Client: How does a nanobody grip a surface where greasy side chains sit among acids and bases, beside an exposed strand edge? My target is a bacterial thioesterase superfamily protein.

Target sequence: MKPDLSCELEIDPAFHDLDMMEIVWHGHYVKYLELARAVILRKHDYDWPQMRESGYGWPVVEMKLKYVSPIHYKQRIIVRAEITEWENRLRFDYLLRDADTGRKVNQAHTIQVAVSLKTGEMEYVCPEVLWKKLGVWPG

Starting nanobody: QVQLQESGGGLVQPGGSLRLSCAASGDVSNALEIGWYRQSPGKQRELVATIISGGETVHVYSVKGRFTISRENAKNAWYLQMNSLKPEDTGVYYCHAELSPFTLSWGQGTQVTVSS

Predicted starting complex, target first:
């Protein structure tokens, strides 16, 4: 079977708490990315507790968000996320769309690298445990 | 450490409804995430619905419009109302809470079976 490296989520912004200030907008986007990442990793039993048990931290070392249009009050959002790189770094790509129109509102990626918890050193090749958990291998 | 206990699972016909409950042993009002996952036989564990910090609700697309998550902070509990149940909703349902980045809790699971 081919591994399932993606998720698609519908997010309904909090009805009782919405304020469309820019500060709130940035915080909401990052939370959505973090949840989508967790959903994929939990499918593969490699959320942070399993990462720690395997001897590795996985800090985010790069995050890029391209803001195409703002999210408005009561706007429902579809978040699609997918792991797209796993050999030297762990990369997730994200597409956020308006749930009603399908138009893109945001596009993003995050990059994590493995850091040995024993030595503190960054691994230039992702550890084999990641590949086993995801059901992939280097090309 | 917070312990979670599910209840409300069972056998139901397609089109029926069930309400799952999760009771937490301690205060979860400030949790980063509370919600529900499920796992069908031979399949991976998947998100069903969650409430994240700030109050947003999130559902996996396959349950859109059929399932509703809610919470009752005074009782340290949250609920999953499942309507229009389908055979593909069959699985073990786990409640889940993330109290902090290093404090994750899972319940032991409750079986939901949808079959005619």
């Amino acid at each position: 079977m081919k591994p399932d490296l993606s998720c698609e989520l519908e997010i309904d912004p909090a009805f009782h708490d919405l304020d469309m200030m820019e500060i709130v907008w940035h915080g909401h986007y990052v939370k959505y990315l973090e949840l989508a990442r967790a959903v994929i990793l939990r499918k593969h039993d490699y959320d942070w507790p399993q990462m720690r048990e395997s001897g590795y931290g996985w800090p985010v070392v790069e995050m890029k968000l391209k803001y195409v249009s703002p999210i408005h009050y009561k706007q429902r959002i579809i978040v699609r996320a997918e792991i797209t790189e796993w050999e030297n770094r762990l990369r997730f790509d994200y597409l956020l769309r308006d749930a009603d129109t399908g138009r893109k509102v945001n596009q993003a990626h995050t990059i994590q690298v493995a850091v040995s918890l024993k030595t503190g050193e960054m691994e230039y090749v992702c550890p084999e445990v990641l590949w086993k958990k995801l059901g992939v291998w280097p090309g | 450490q917070v312990q979670l206990q599910e209840s409300g699972g069972g056998l139901v016909q397609p089109g029926g409804s069930l309400r799952l409950s999760c009771a937490a042993s301690g205060d979860v009002s400030n949790a980063l995430e509370i919600g529900w996952y499920r796992q069908s036989p031979g399949k991976q564990r998947e998100l069903v619905a969650t409430i994240i910090s700030g109050g947003e609700t999130v559902h996996v697309y396959s349950v859109k419009g059929r399932f509703t998550i809610s919470r009752e902070n005074a009782k340290n509990a949250w609920y999953l109302q499942m309507n229009s149940l389908k055979p593909e909703d069959t699985g073990v349902y786990y409640c889940h809470a993330e109290l902090s980045p290093f404090t994750l809790s899972w319940g032991q699971g409750t079986q939901v079976t949808v079959s005619s």

Consultant: It has to cover the nonpolar patches while finding partners for nearby charges and backbone groups. Every structure and verdict here is computed, not measured in an experiment. Numbering runs sequentially along each chain, without an antibody scheme.

Client: What happens with E33W in CDR1 and G54I in CDR2?

Consultant: The design is far less likely to bind, by the model. Binder E33 originally forms a salt bridge with target R42, while G54 grazes target A14, D17 and K31. The swaps remove a charge and add bulk, but no reliable pose emerges to show which matters.

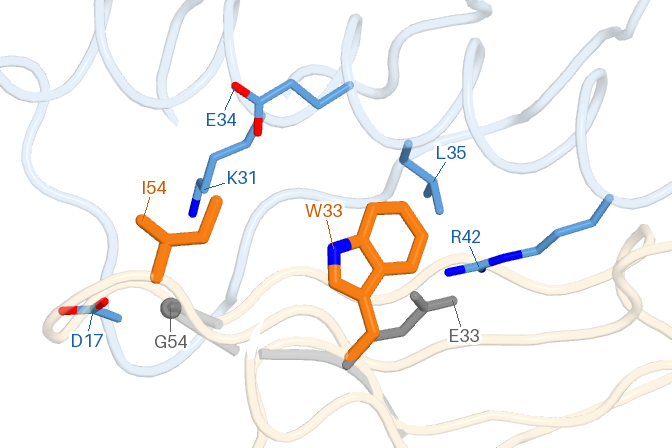
E33W and G54I overlaid on the earlier pose near target D17, K31 and R42, with old side chains gray, new ones orange and target residues blue. These views use one predicted model apiece and draw its polar contacts as dashes; the discussion ignores those that don't recur across predictions.

Client: And T50I in CDR2 with E98D in CDR3?

Consultant: The modelled interface deteriorates sharply. In the starting design, T50 rests against target L35 and E98 pairs with target R42. A shorter acid might struggle to reach, but the new placement is too uncertain to tell.

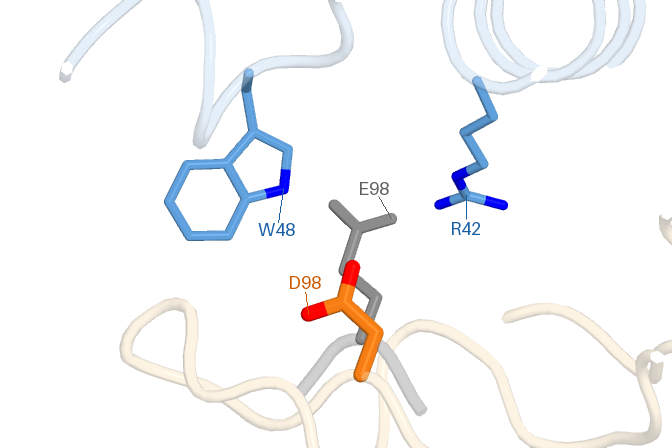
E98D beside target R42 and W48.

Client: What about T57R alone, in CDR2?

Consultant: The modelled interface improves, making this the running best. Both residues form a backbone-to-backbone hydrogen bond with target D12, so that contact doesn't explain the gain. Nearby, binder I52 now meets target L35, and binder E56 meets target D12 while losing a hydrogen bond to target H28.

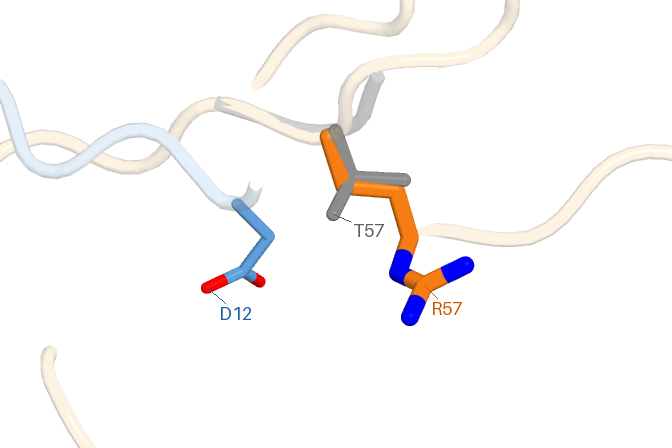
T57R beside target D12.

Client: Keeping R57, suppose we add E56L in CDR2 and E98R.

Consultant: Binding becomes much less likely, by the model. Leucine keeps some packing but cannot preserve the salt bridge to target K31. Binder R98 pairs with target D47, yet brings a positive charge close to target R42. Either electrostatic change could be costly.

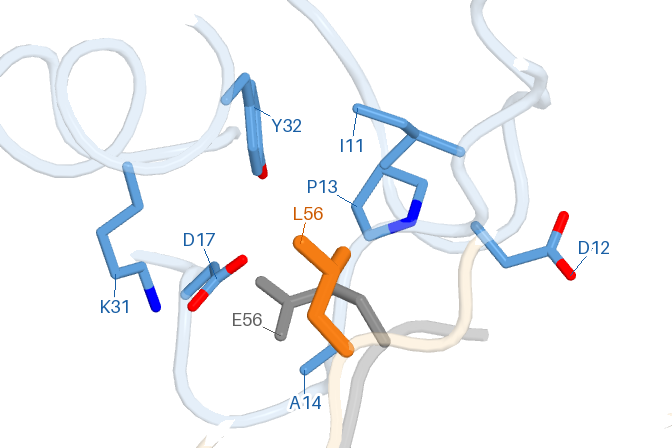
E56L among target I11, P13, K31 and Y32.

Client: How about R57W with L104V in CDR3?

Consultant: This pair makes the modelled interface far worse. In the running best, R57 bonds to the backbone of target D12 and L104 lies against target P49. The variant has no dependable pose, leaving the fate of those contacts unknown.

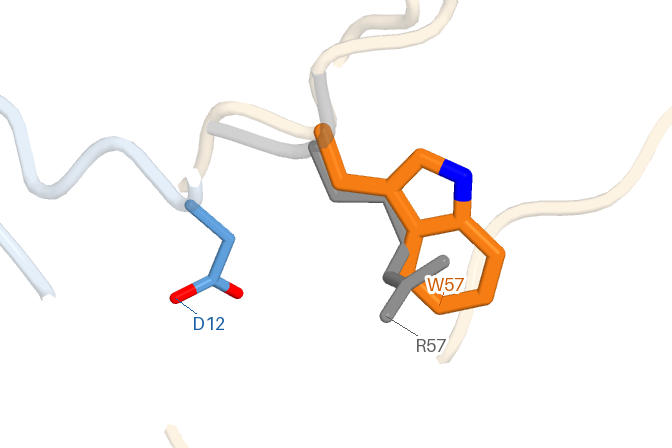
R57W next to target D12.

Client: What do I52L and E56D, both in CDR2, do?

Consultant: They make the design more likely to bind, by the model, and both are kept. L52 maintains contact with target L35. D56 retains the salt bridge to target K31 and adds a hydrogen bond to the backbone of target A14, while binder R57 gains a salt bridge to target D12. The shorter acid may seat the loop better, though neither swap is isolated.

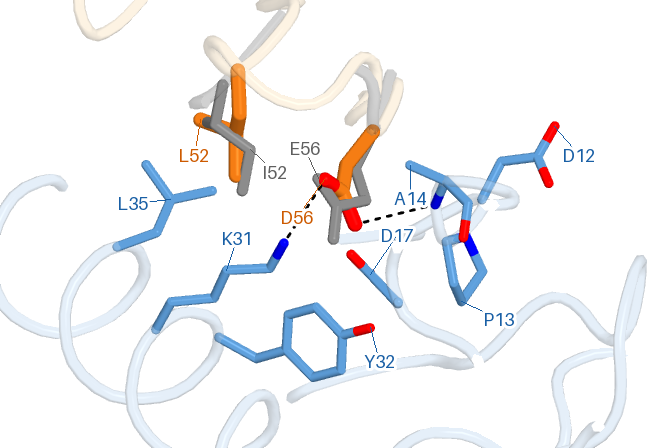
E56D and I52L with target A14, K31 and L35.

Client: Next, V58E in CDR2 with L104V?

Consultant: The modelled interface deteriorates badly, and the nanobody finds no convincing placement. V58 sits against the target's nonpolar L9, I11 and L35, whereas L104 only skims target P49. Burying a carboxylate in that greasy patch is the plausible problem, although a cost from L104V cannot be excluded.

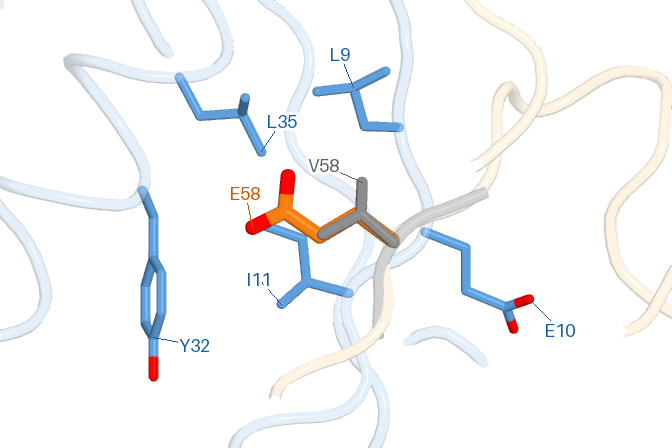
V58E overlaid on the earlier pose near target L9, I11 and L35.

Client: And D56H with E98N?

Consultant: By the model, this design is far less likely to bind. Histidine hydrogen-bonds to target Y32 but gives up the links to target K31 and A14. N98 merely brushes target R42, where glutamate makes a salt bridge. The new contacts apparently cannot repay the lost charge pairs.

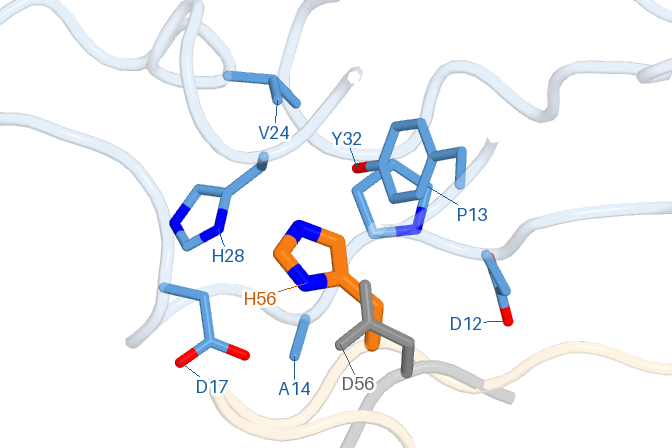
D56H among target P13, D17, H28 and Y32.

Client: What of L52V with P101V in CDR3?

Consultant: A large deterioration of the modelled interface follows. V52 still reaches target L35, but binder V58 loses its contact there. Proline 101 leans on target W48, which its replacement hardly reaches. Looser packing at both patches may be responsible.

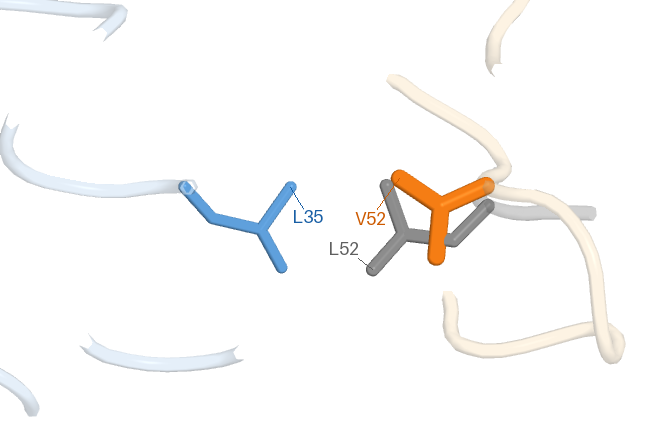
L52V beside target L35.

Client: Suppose we combine E33Q and L52D.

Consultant: The model makes binding much less likely and offers no trustworthy pose. Glutamine removes a charge that pairs with target R42, and aspartate replaces a leucine lying against target L35. Both look chemically unfavorable, but their effects cannot be separated.

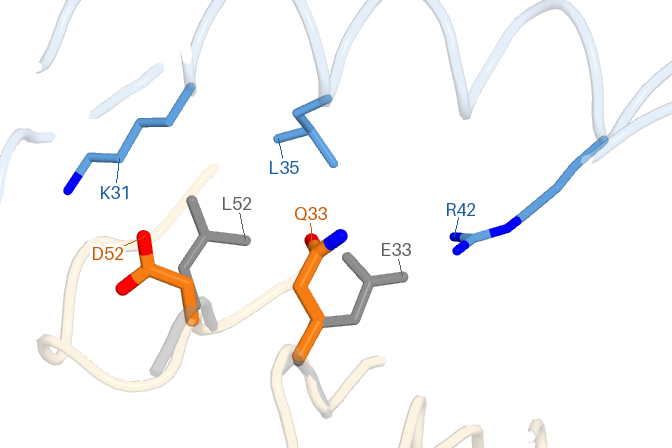
E33Q and L52D overlaid on the earlier pose near target K31, L35 and R42.

Client: How do F102Y and L104P fare in CDR3?

Consultant: The modelled interface improves, and both join the running best. Phenylalanine contacts target W48 and R52, whereas tyrosine lies across target D47, W48 and P49. Its polar-tipped ring may suit that mixed surface. P104 makes no lasting contact, where leucine had only a faint one, but it could help by stiffening the loop.

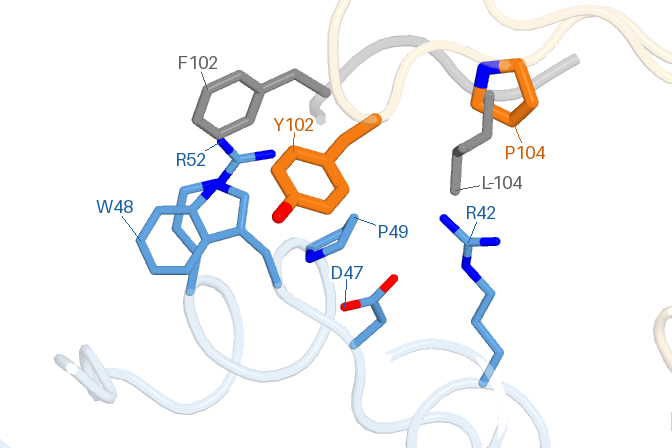
F102Y and L104P near target D47, W48, P49 and R52.

Client: Then E33L with D56N?

Consultant: That design is far less likely to bind, by the model. Binder position 33 makes only marginal contact before and after. N56 hydrogen-bonds to target D12, D17, K31 and Y32, but loses the K31 salt bridge and the A14 backbone bond. Neutral hydrogen bonds may be a poor substitute here, though E33L could contribute.

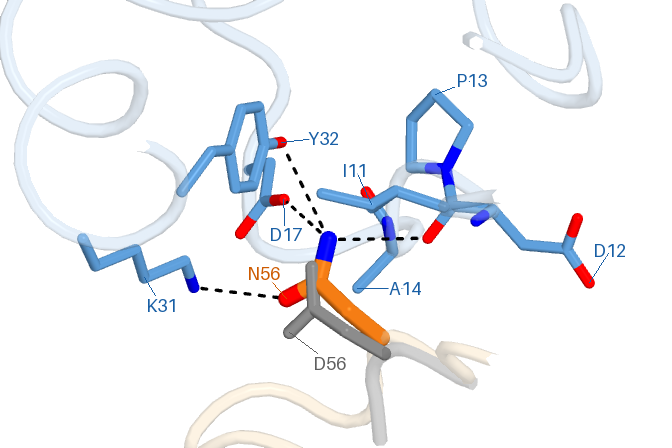
D56N among target D12, A14, D17, K31 and Y32.

Client: What if D56N comes with L52F instead?

Consultant: Again the modelled interface deteriorates steeply. F52 presses against target L35 more than leucine does, while binder V58 loses that contact. N56 once more replaces the salt bridge to target K31 with a hydrogen bond. Suspicion falls on the shared swap, although it never appears alone.

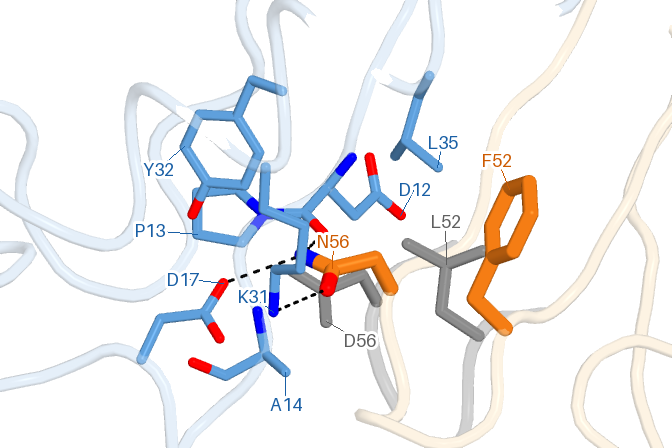
D56N and L52F with target D17, K31 and L35.

Client: What comes of E98M with P101R?

Consultant: Binding is more likely, by the model, so both carry forward. M98 trades the salt bridge with target R42 for packing against target W48. R101 replaces a proline that by now has no stable contact, lying along W48 and pairing with target E34. Binder Y37 also regains its packing against R42. An acid at 98 therefore seems dispensable in this combination.

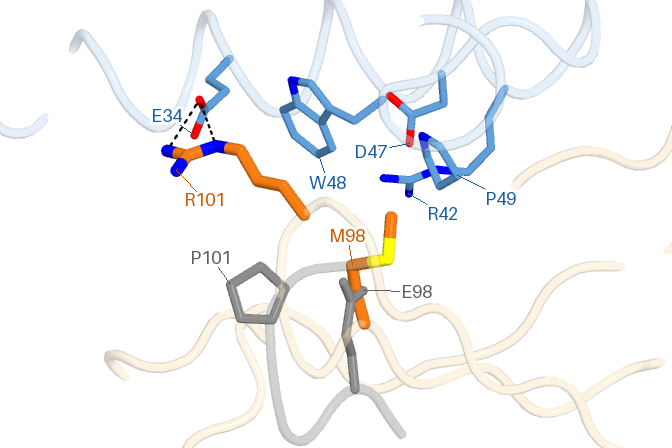
E98M and P101R near target E34, R42 and W48.

Client: And R57W by itself?

Consultant: The modelled interface becomes much worse. Tryptophan preserves the backbone hydrogen bond with target D12 but loses arginine's salt bridge and packing there. Binder Y61 also loses its backbone bond to target E8. This lone swap suggests that the side chain at 57 matters even when its backbone pairing survives.

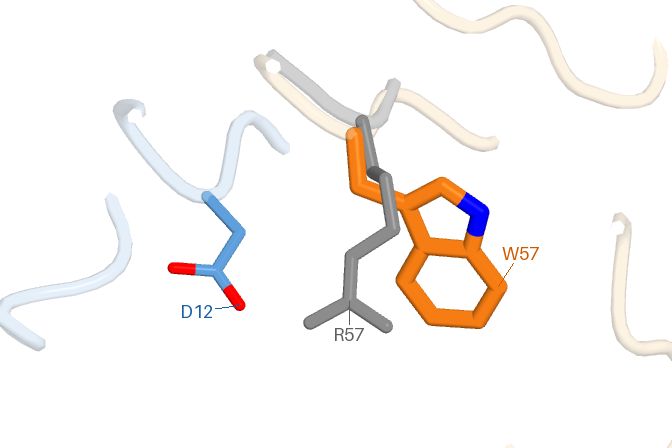
R57W alongside target D12.

Client: What about D56G with Y102R?

Consultant: The design is much less likely to bind, by the model. Glycine has no side chain to engage target K31 or the A14 backbone, and may loosen the loop. R102 scarcely meets target W48, whereas tyrosine rests against both W48 and R52. Both loops lose contacts, so either swap could be responsible.

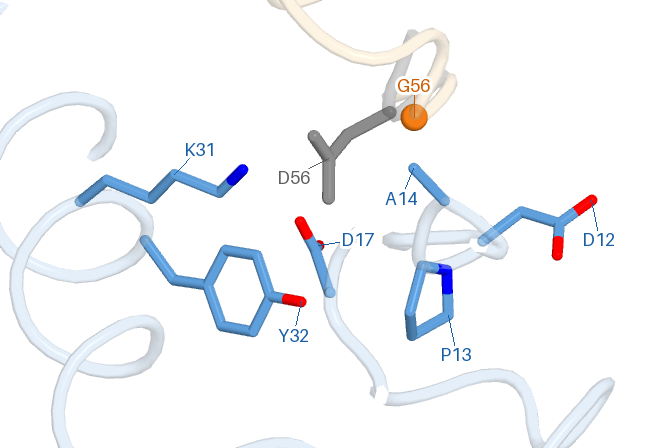
D56G near target P13, A14 and K31.

Client: Which design is best overall?

Consultant: The one carrying I52L, E56D, T57R, E98M, P101R, F102Y and L104P. By the model, it is far more likely to bind than the start, and its interface is confidently predicted.

Final sequence: QVQLQESGGGLVQPGGSLRLSCAASGDVSNALEIGWYRQSPGKQRELVATILSGGDRVHVYSVKGRFTISRENAKNAWYLQMNSLKPEDTGVYYCHAMLSRYTPSWGQGTQVTVSS

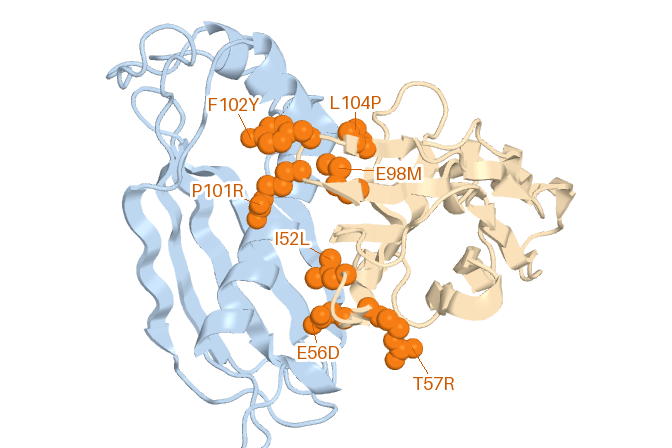
The final complex, with the target pale blue, the binder pale orange and side chains that differ from the start as orange spheres.

Client: So what does this target want from a binder?

Consultant: The predictions favor backbone pairing along the target's strand edge, with binder R57, H59 and Y61 bonding to target D12, E10 and E8. Arginine at 57 has the clearest support, beating both threonine and tryptophan in single swaps. Beside it, they favor a short acid at 56 for target K31 and A14, leucine at 52 against target L35, and nonpolar valine at 58 over target L9, I11 and L35.

Around target W48, the favored combination is methionine at 98, an arginine at 101 that also reaches target E34, and an aromatic ring at 102, with proline at 104 against target P49. Binder E33 and framework Y37 supply an acid and a hydrogen-bonding ring for target R42.

The predictions disfavor designs that remove the acid at 33 or 56, put charge at 52 or 58, or lose the ring at 102. Those warnings come from paired swaps, so each remains an inference about its position.